# A nanobody against bacterial ribosome-binding factor A

Target, ribosome-binding factor A: MSFRIQKVNSLIKEQIAEILTRELNLKSGVFLTIVKVDTTKDLRYTRIFISVFPEGDRKYVLTALKNEKINIQKILHNKLHLKIMPKVIFKLDTTEAEADKIEKILRKIKKEDK

Starting nanobody (both chains numbered sequentially): EVQLAESGGGLVEPGGSLRLSCAASGRPISTFSMGWGRQAPGKQRELVATILINGRTAYVDSVKGRFTISRDNAKNTVYLQMNSLKPEDTAVYYCNAAKQYKNFFFIDSWGQGTQVTVSS

Predicted starting complex, target first:
Amino acid sequence: MSFRIQKVNSLIKEQIAEILTRELNLKSGVFLTIVKVDTTKDLRYTRIFISVFPEGDRKYVLTALKNEKINIQKILHNKLHLKIMPKVIFKLDTTEAEADKIEKILRKIKKEDK
Amino acid sequence: EVQLAESGGGLVEPGGSLRLSCAASGRPISTFSMGWGRQAPGKQRELVATILINGRTAYVDSVKGRFTISRDNAKNTVYLQMNSLKPEDTAVYYCNAAKQYKNFFFIDSWGQGTQVTVSS
Repeated sequence: MSFRIQKVNSLIKEQIAEILTRELNLKSGVFLTIVKVDTTKDLRYTRIFISVFPEGDRKYVLTALKNEKINIQKILHNKLHLKIMPKVIFKLDTTEAEADKIEKILRKIKKEDK
Repeated sequence: EVQLAESGGGLVEPGGSLRLSCAASGRPISTFSMGWGRQAPGKQRELVATILINGRTAYVDSVKGRFTISRDNAKNTVYLQMNSLKPEDTAVYYCNAAKQYKNFFFIDSWGQGTQVTVSS
């Protein structure tokens, strides 16, 4: 269990650095740190925890990642050749409670708008 | 490959100061961007300060103006001067070494941590 998850985390961590450097262009003065990579036990998702500096540019970076998510996912799939390829989710390296609150609000708004 | 050992943590009253040290071995820190993160009980680790290879520094808003990161490449050591400490600064503080590519940082290693407790 933990060995397979550790191997998947290591493979994604190794490749994500090259992919982001090549595929994502951040505006001058904005920095993105990959803090850790954590794959769920069912192998369905890999959470990539990021830190953004300055903090005021968090939304900018998350939007940039969202816009490239499909491309990043495709490149990972092609490079890793995993039988089951987890879906990549980018999460801010802040308190987990703050991220959950934002996600719950966004999901509620989407349900009401449809 | 690079080994990091933190020291200087302890118990301090609100408004007090601490100086953390991070001694590196195995590799020169001059080739890394260095940083400090912290982890409070039950929470995820968060980065709070970074010092780039070129000496430029960056801080999260919650510590800006109170914390100062510095490096001494000759001693292979990184420091975090923490002033005007608050109870919310209570955490285990970890030193990190990161590879830097353009605007991207990839954490290579973390130290074992040093406890900082701010309480009256």

All structures, and all gains, losses and neutral effects, are computational estimates rather than measurements.

## The helix face and the aromatic patch

The first design carries Y101L/F106Y in the binder's CDR3 loop, where Y101 rests on target T21 and F106 on target I16, A17 and I34. Modelled in complex, it seems to bind about as well as the starting nanobody, which remains the working design. L101 adds target A17 and E18, while Y106 shifts to target K13, E14 and A17, so gains and losses may cancel.

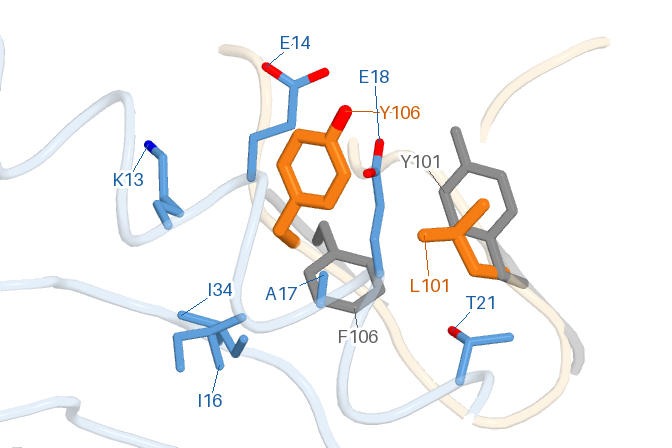
Y101L/F106Y near target A17, T21 and I34, with old side chains gray, new ones orange and target residues blue. Throughout, dashed lines are the polar contacts of just the one model drawn; only those that persist from model to model count as bonds in the text.

A58L/F105A changes A58 in CDR2, which touches target F53, and F105, which lies against target F31 and T33. Predicted binding is far stronger, and this becomes the working design. L58 spans both target aromatic rings, plausibly burying more nonpolar surface. A105 gives up target T33 but keeps the backbone hydrogen bonds to target L32 and I34. Neither mutation can be credited alone.

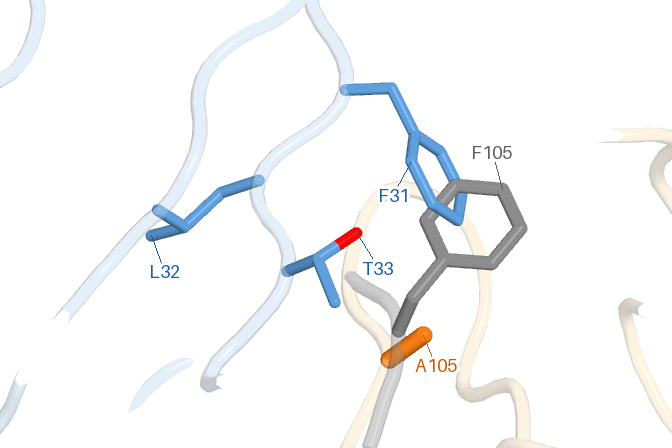
F105A beside target F31, L32 and T33.

K102F/F106V replaces a lysine that grazes target T21 and F31 and a ring now contacting target K13, I16, I34 and V37. The prediction is an improvement, and both mutations are carried forward. F102 settles on target T21, and V106 on target K13, A17 and I34. The β-branched valine may suit this strand-like stretch of CDR3.

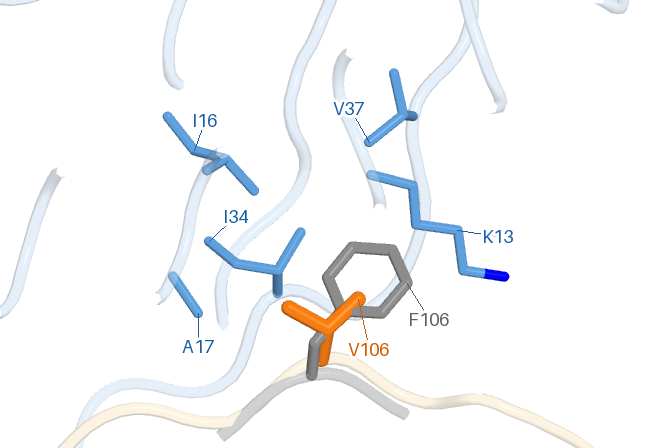
F106V among target K13, I16, A17, I34 and V37.

## CDR3 along the strand edge

In Y101D/F102V/I107F, the outgoing tyrosine touches target A17 and E18 and bonds through its backbone to target T21. F102 also meets that threonine, and I107 covers target T33 and V35. The computed verdict is strongly destabilizing for binding. F107 preserves the isoleucine's contacts, but V102 leaves target T21, and D101 only leans on it. Weaker helix packing is a likely cause, perhaps with repulsion between the aspartate and target E18.

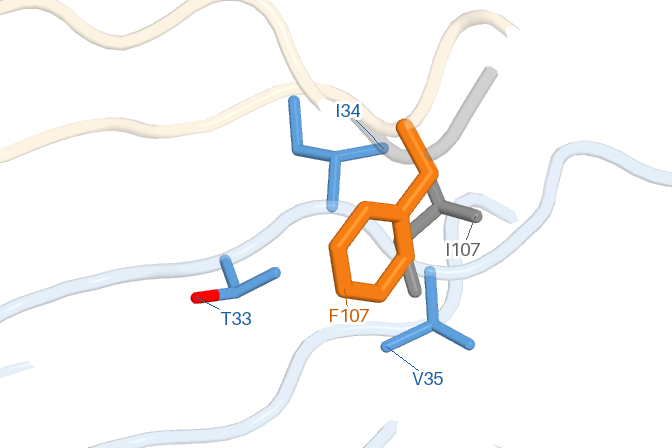
I107F beside target T33, I34 and V35.

Q100Y/N103M/V106A alters Q100 on target F31, N103 bonded to the backbone of target V30 and L32, and V106 on target K13, A17 and I34. The modelled variant appears a far weaker binder. Y100 keeps its partner, but the bond to target V30 disappears, A106 misses target A17, and F102 leaves target T21. These small losses may add up.

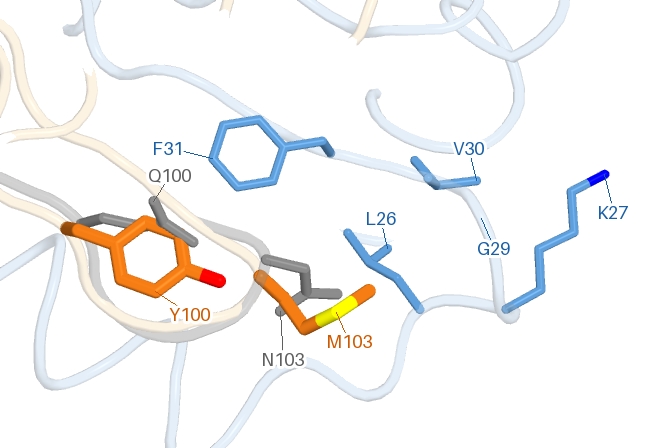
Q100Y/N103M near target L26, V30 and F31.

A105L/V106F/D108E enlarges A105 on target F31, V106 between the target's helix and strand, and D108, which skims target K13. Expected binding is about the same, so the working design stands. L105 keeps the backbone pairing and moves to target T33, while F106 meets target A17, T21 and I34. Binder residues 100 to 102 shed contacts, possibly offsetting any benefit from added bulk.

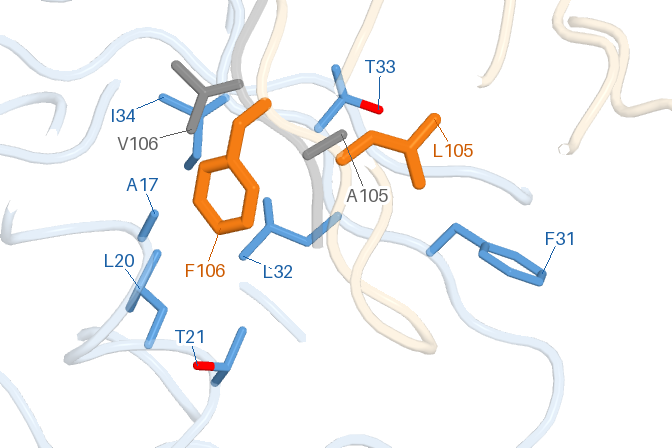
A105L/V106F near target A17, T21, F31 and T33.

F104V/I107Q changes F104, nestled among target L20, T21, L24, L26 and L32, and I107 on target T33 and V35. The prediction is a regression from the working design. V104 gains target A17 but loses L24 and L26, while Q107 retains the isoleucine's partners. Either reduced hydrophobic contact or a polar amide against target V35 could be responsible.

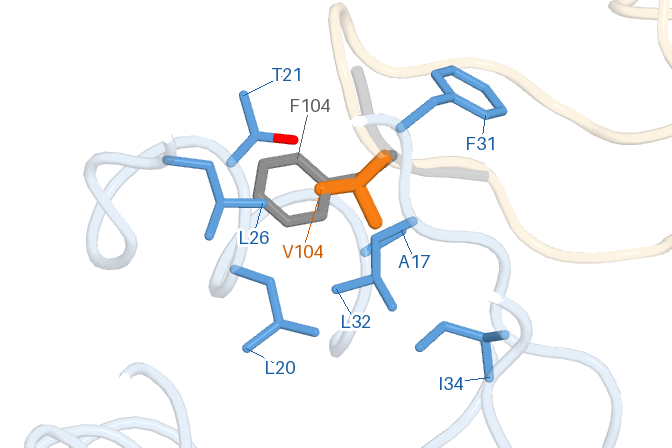
F104V among target A17, L20, T21, L26 and L32.

## CDR2 and CDR3 around target F31

T50M/Y101F/V106T involves T50, at the fringe of target F53, and two residues on the target helix: Y101 at A17, E18 and T21, and V106 at K13 and A17. The computed effect on binding is roughly neutral, and nothing is retained. M50 reaches target F31 and F53, but F101 loses target E18 and T106 loses target A17, suggesting an even trade.

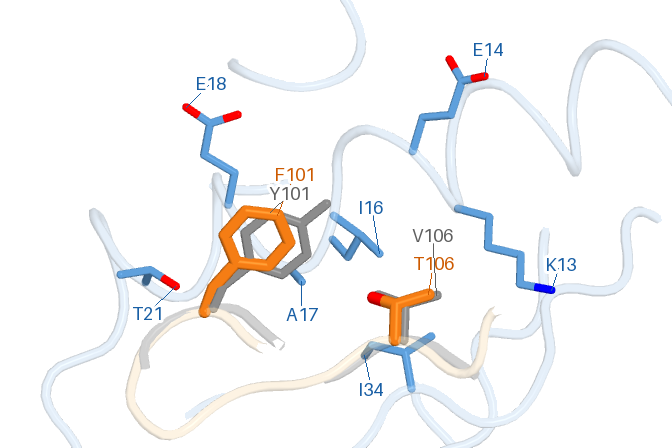
Y101F/V106T near target K13, A17, E18 and I34.

L52N/Q100R/N103T replaces two residues touching target F31 and the asparagine bonded to target V30 and L32. In the model, this variant seems to bind far more weakly. R100 stays on the ring, but N52 disengages, T103 makes neither hydrogen bond, and F104 loses target L24 and L26. The lost backbone bond suggests that the strand pairing frays.

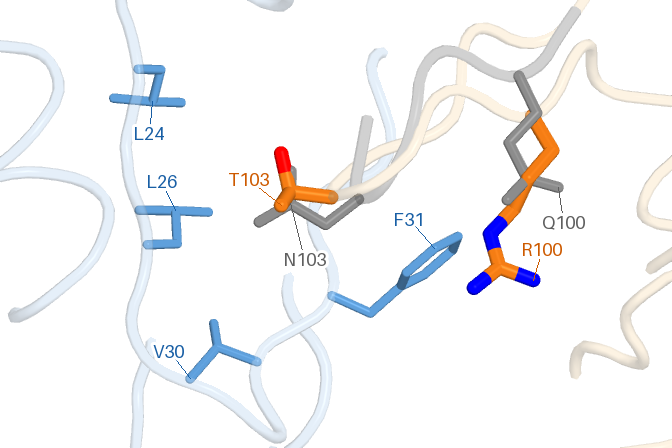
Q100R/N103T near target L24, L26, V30 and F31.

N103M/I107F removes the amide bonded to target V30 and the isoleucine on target T33 and V35. Predicted binding is essentially unchanged, and the working design stays. M103 loses that bond, and F107 trades target T33 for packing against K13 and K36, but both keep their backbone pairing. The earlier large losses involving these mutations therefore probably depend on the accompanying changes.

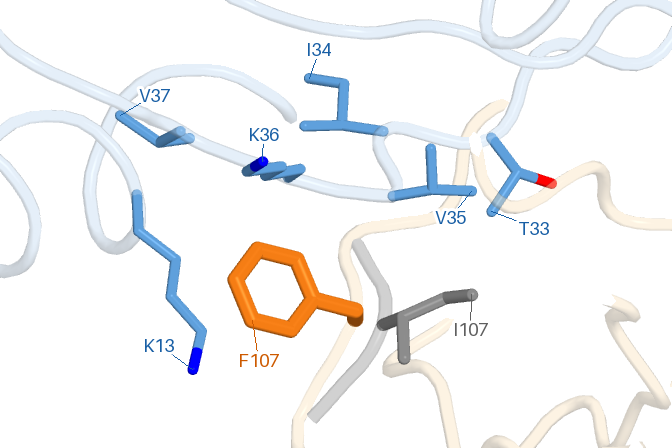
I107F near target K13, T33, V35 and K36.

Q100V/F104H exchanges the glutamine on target F31 and the ring among the target's leucines. The prediction is a large regression. V100 has no lasting contact, and H104 bonds to the backbone of target A17 but leaves L24 and L26. Binder N103 also loses its backbone bond to target L32. A polar imidazole may fit poorly among leucines, though its effect is not isolated.

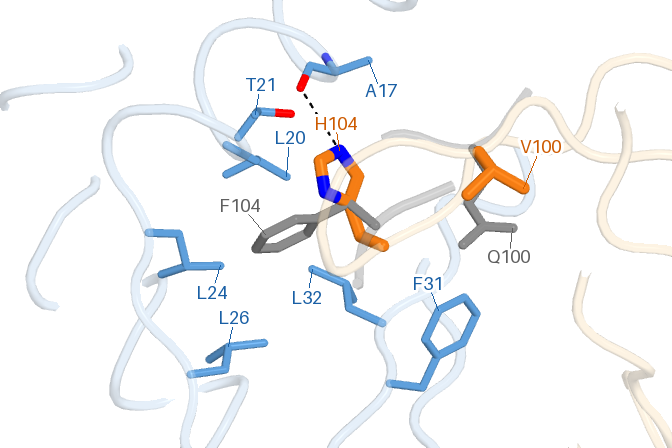
Q100V/F104H near target A17, L20, F31 and L32.

L52F/L58N changes two CDR2 leucines that touch target F31, with L58 also on target F53. The computed verdict is destabilizing for binding. F52 holds its contact, whereas N58 keeps only target F53. This fits the idea that a nonpolar side chain spanning both rings is useful.

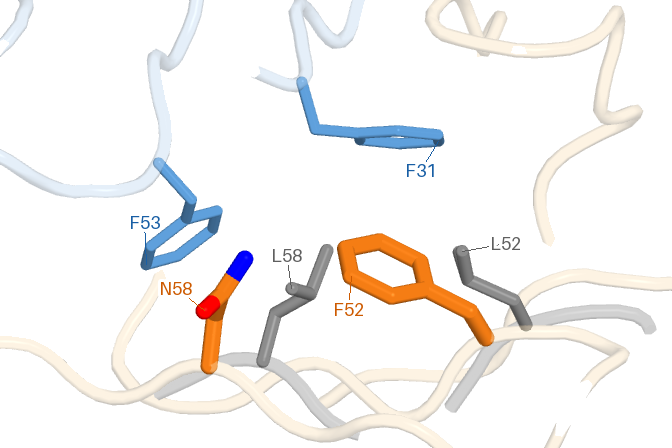
L52F/L58N with target F31 and F53.

## The helix and its adjoining loop

Y101R/I107K puts positive charges in place of Y101, on target A17 and E18, and I107, on target T33 and V35. The variant is modelled as a far weaker binder. No reliable bound arrangement emerges, so contacts cannot explain the result, although repulsion between K107 and target K13 is conceivable.

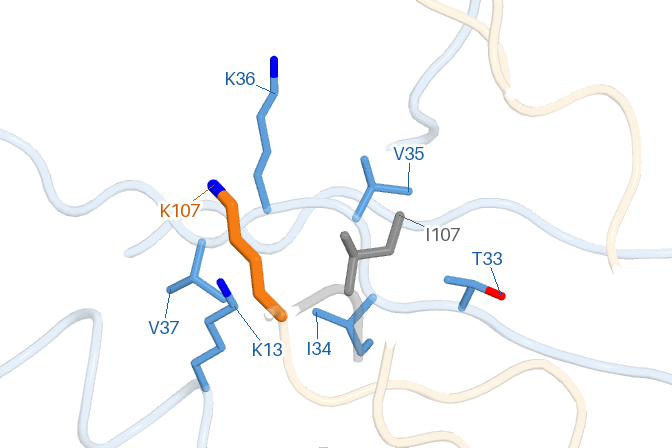
I107K laid onto the working design's pose, near target K13, T33, V35 and K36.

Y59S/N103A/F104Y alters Y59, which brushes target F53, N103, bonded to target V30 and L32, and F104 in the target's leucine cluster. Expected binding is about the same, and the mutations are not kept. A103 retains only the backbone bond to target L32. Y104 preserves the ring's packing and bonds to the backbone of target L24, perhaps compensating.

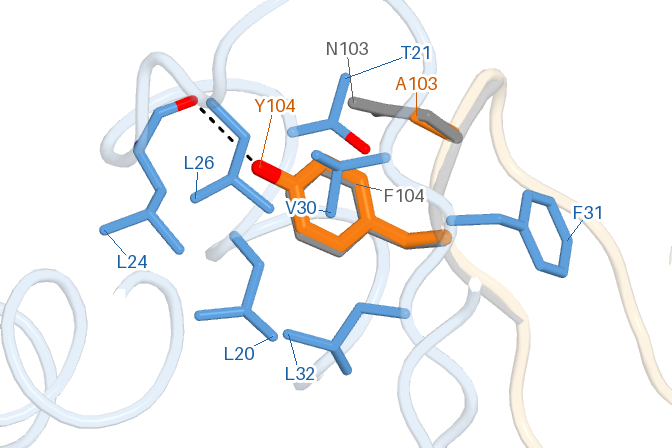
N103A/F104Y near target L20, L24, V30 and L32.

S33A/F102K/F104Y changes S33 in CDR1, which has no regular partner, F102 on target T21, and F104 among the target's leucines. The prediction shows no real change from the working design, which stays. A33 remains unengaged, K102 still meets target T21, and Y104 bonds to the backbone of target L20 and L24. Those bonds may only repay the cost of stripping water from the hydroxyl.

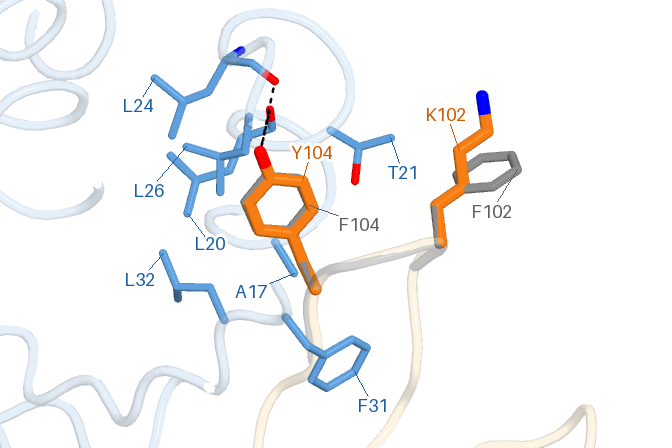
F102K/F104Y near target L20, T21 and L24.

F102G/N103Q/F104V replaces consecutive residues that touch, in turn, target T21, the backbone of target V30 and L32, and the leucine cluster. The computed verdict is stabilizing for binding, and all three mutations are kept. G102 makes only glancing contact, and V104 again trades target L24 and L26 for A17. Q103 preserves the asparagine's bonds, adds one to the backbone of target K27 and covers target L26. Since F104V earlier appears in a predicted regression, context probably matters: glutamine may cover surface that valine vacates, while glycine may ease the turn.

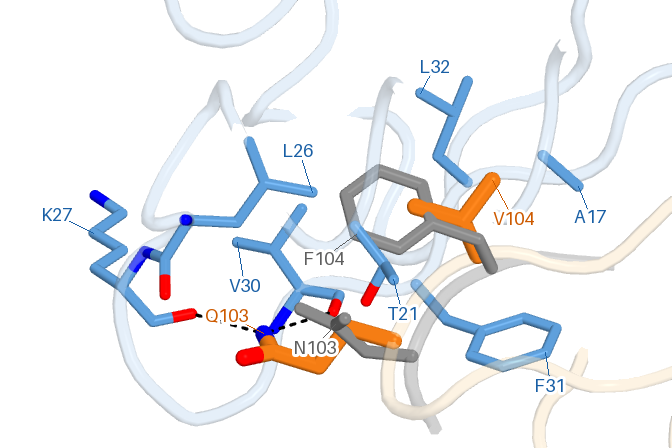
N103Q/F104V near target A17, L26, K27, V30 and L32.

## The interface as a whole

The best design carries A58L/F102G/N103Q/F104V/F105A/F106V, with position 102 having begun as lysine, and is predicted to bind far better than the starting nanobody.

Final sequence: EVQLAESGGGLVEPGGSLRLSCAASGRPISTFSMGWGRQAPGKQRELVATILINGRTLYVDSVKGRFTISRDNAKNTVYLQMNSLKPEDTAVYYCNAAKQYGQVAVIDSWGQGTQVTVSS

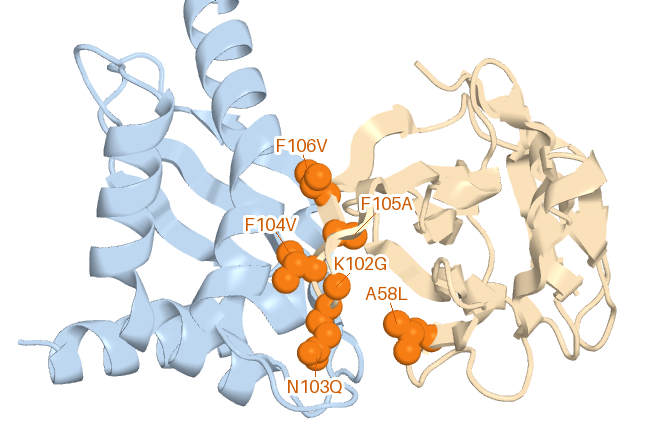
The final complex, with the target pale blue, the binder pale orange and side chains that differ from the start as orange spheres.

The predictions favor a CDR3 that pairs with the target's strand edge, through backbone bonds from binder positions 103, 105 and 107 to target L32 and I34. Compact side chains suffice along it: alanine at 105, valine at 106 and isoleucine at 107. Position 104 suits a hydrophobic group facing the target's leucines, either phenylalanine, tyrosine, or valine accompanied by G102 and a Q103 that reaches the target's loop backbone.

On the flanks, they favor an uncharged, bulky residue at 101 against the helix, leucine at 58 across target F31 and F53, and contact with target F31 from positions 52 and 100. They disfavor combinations that put charge at 101, lysine at 107, histidine at 104 or asparagine at 52 or 58, or that break the backbone pairing at 103. Each preference is inferred from mutations made in groups.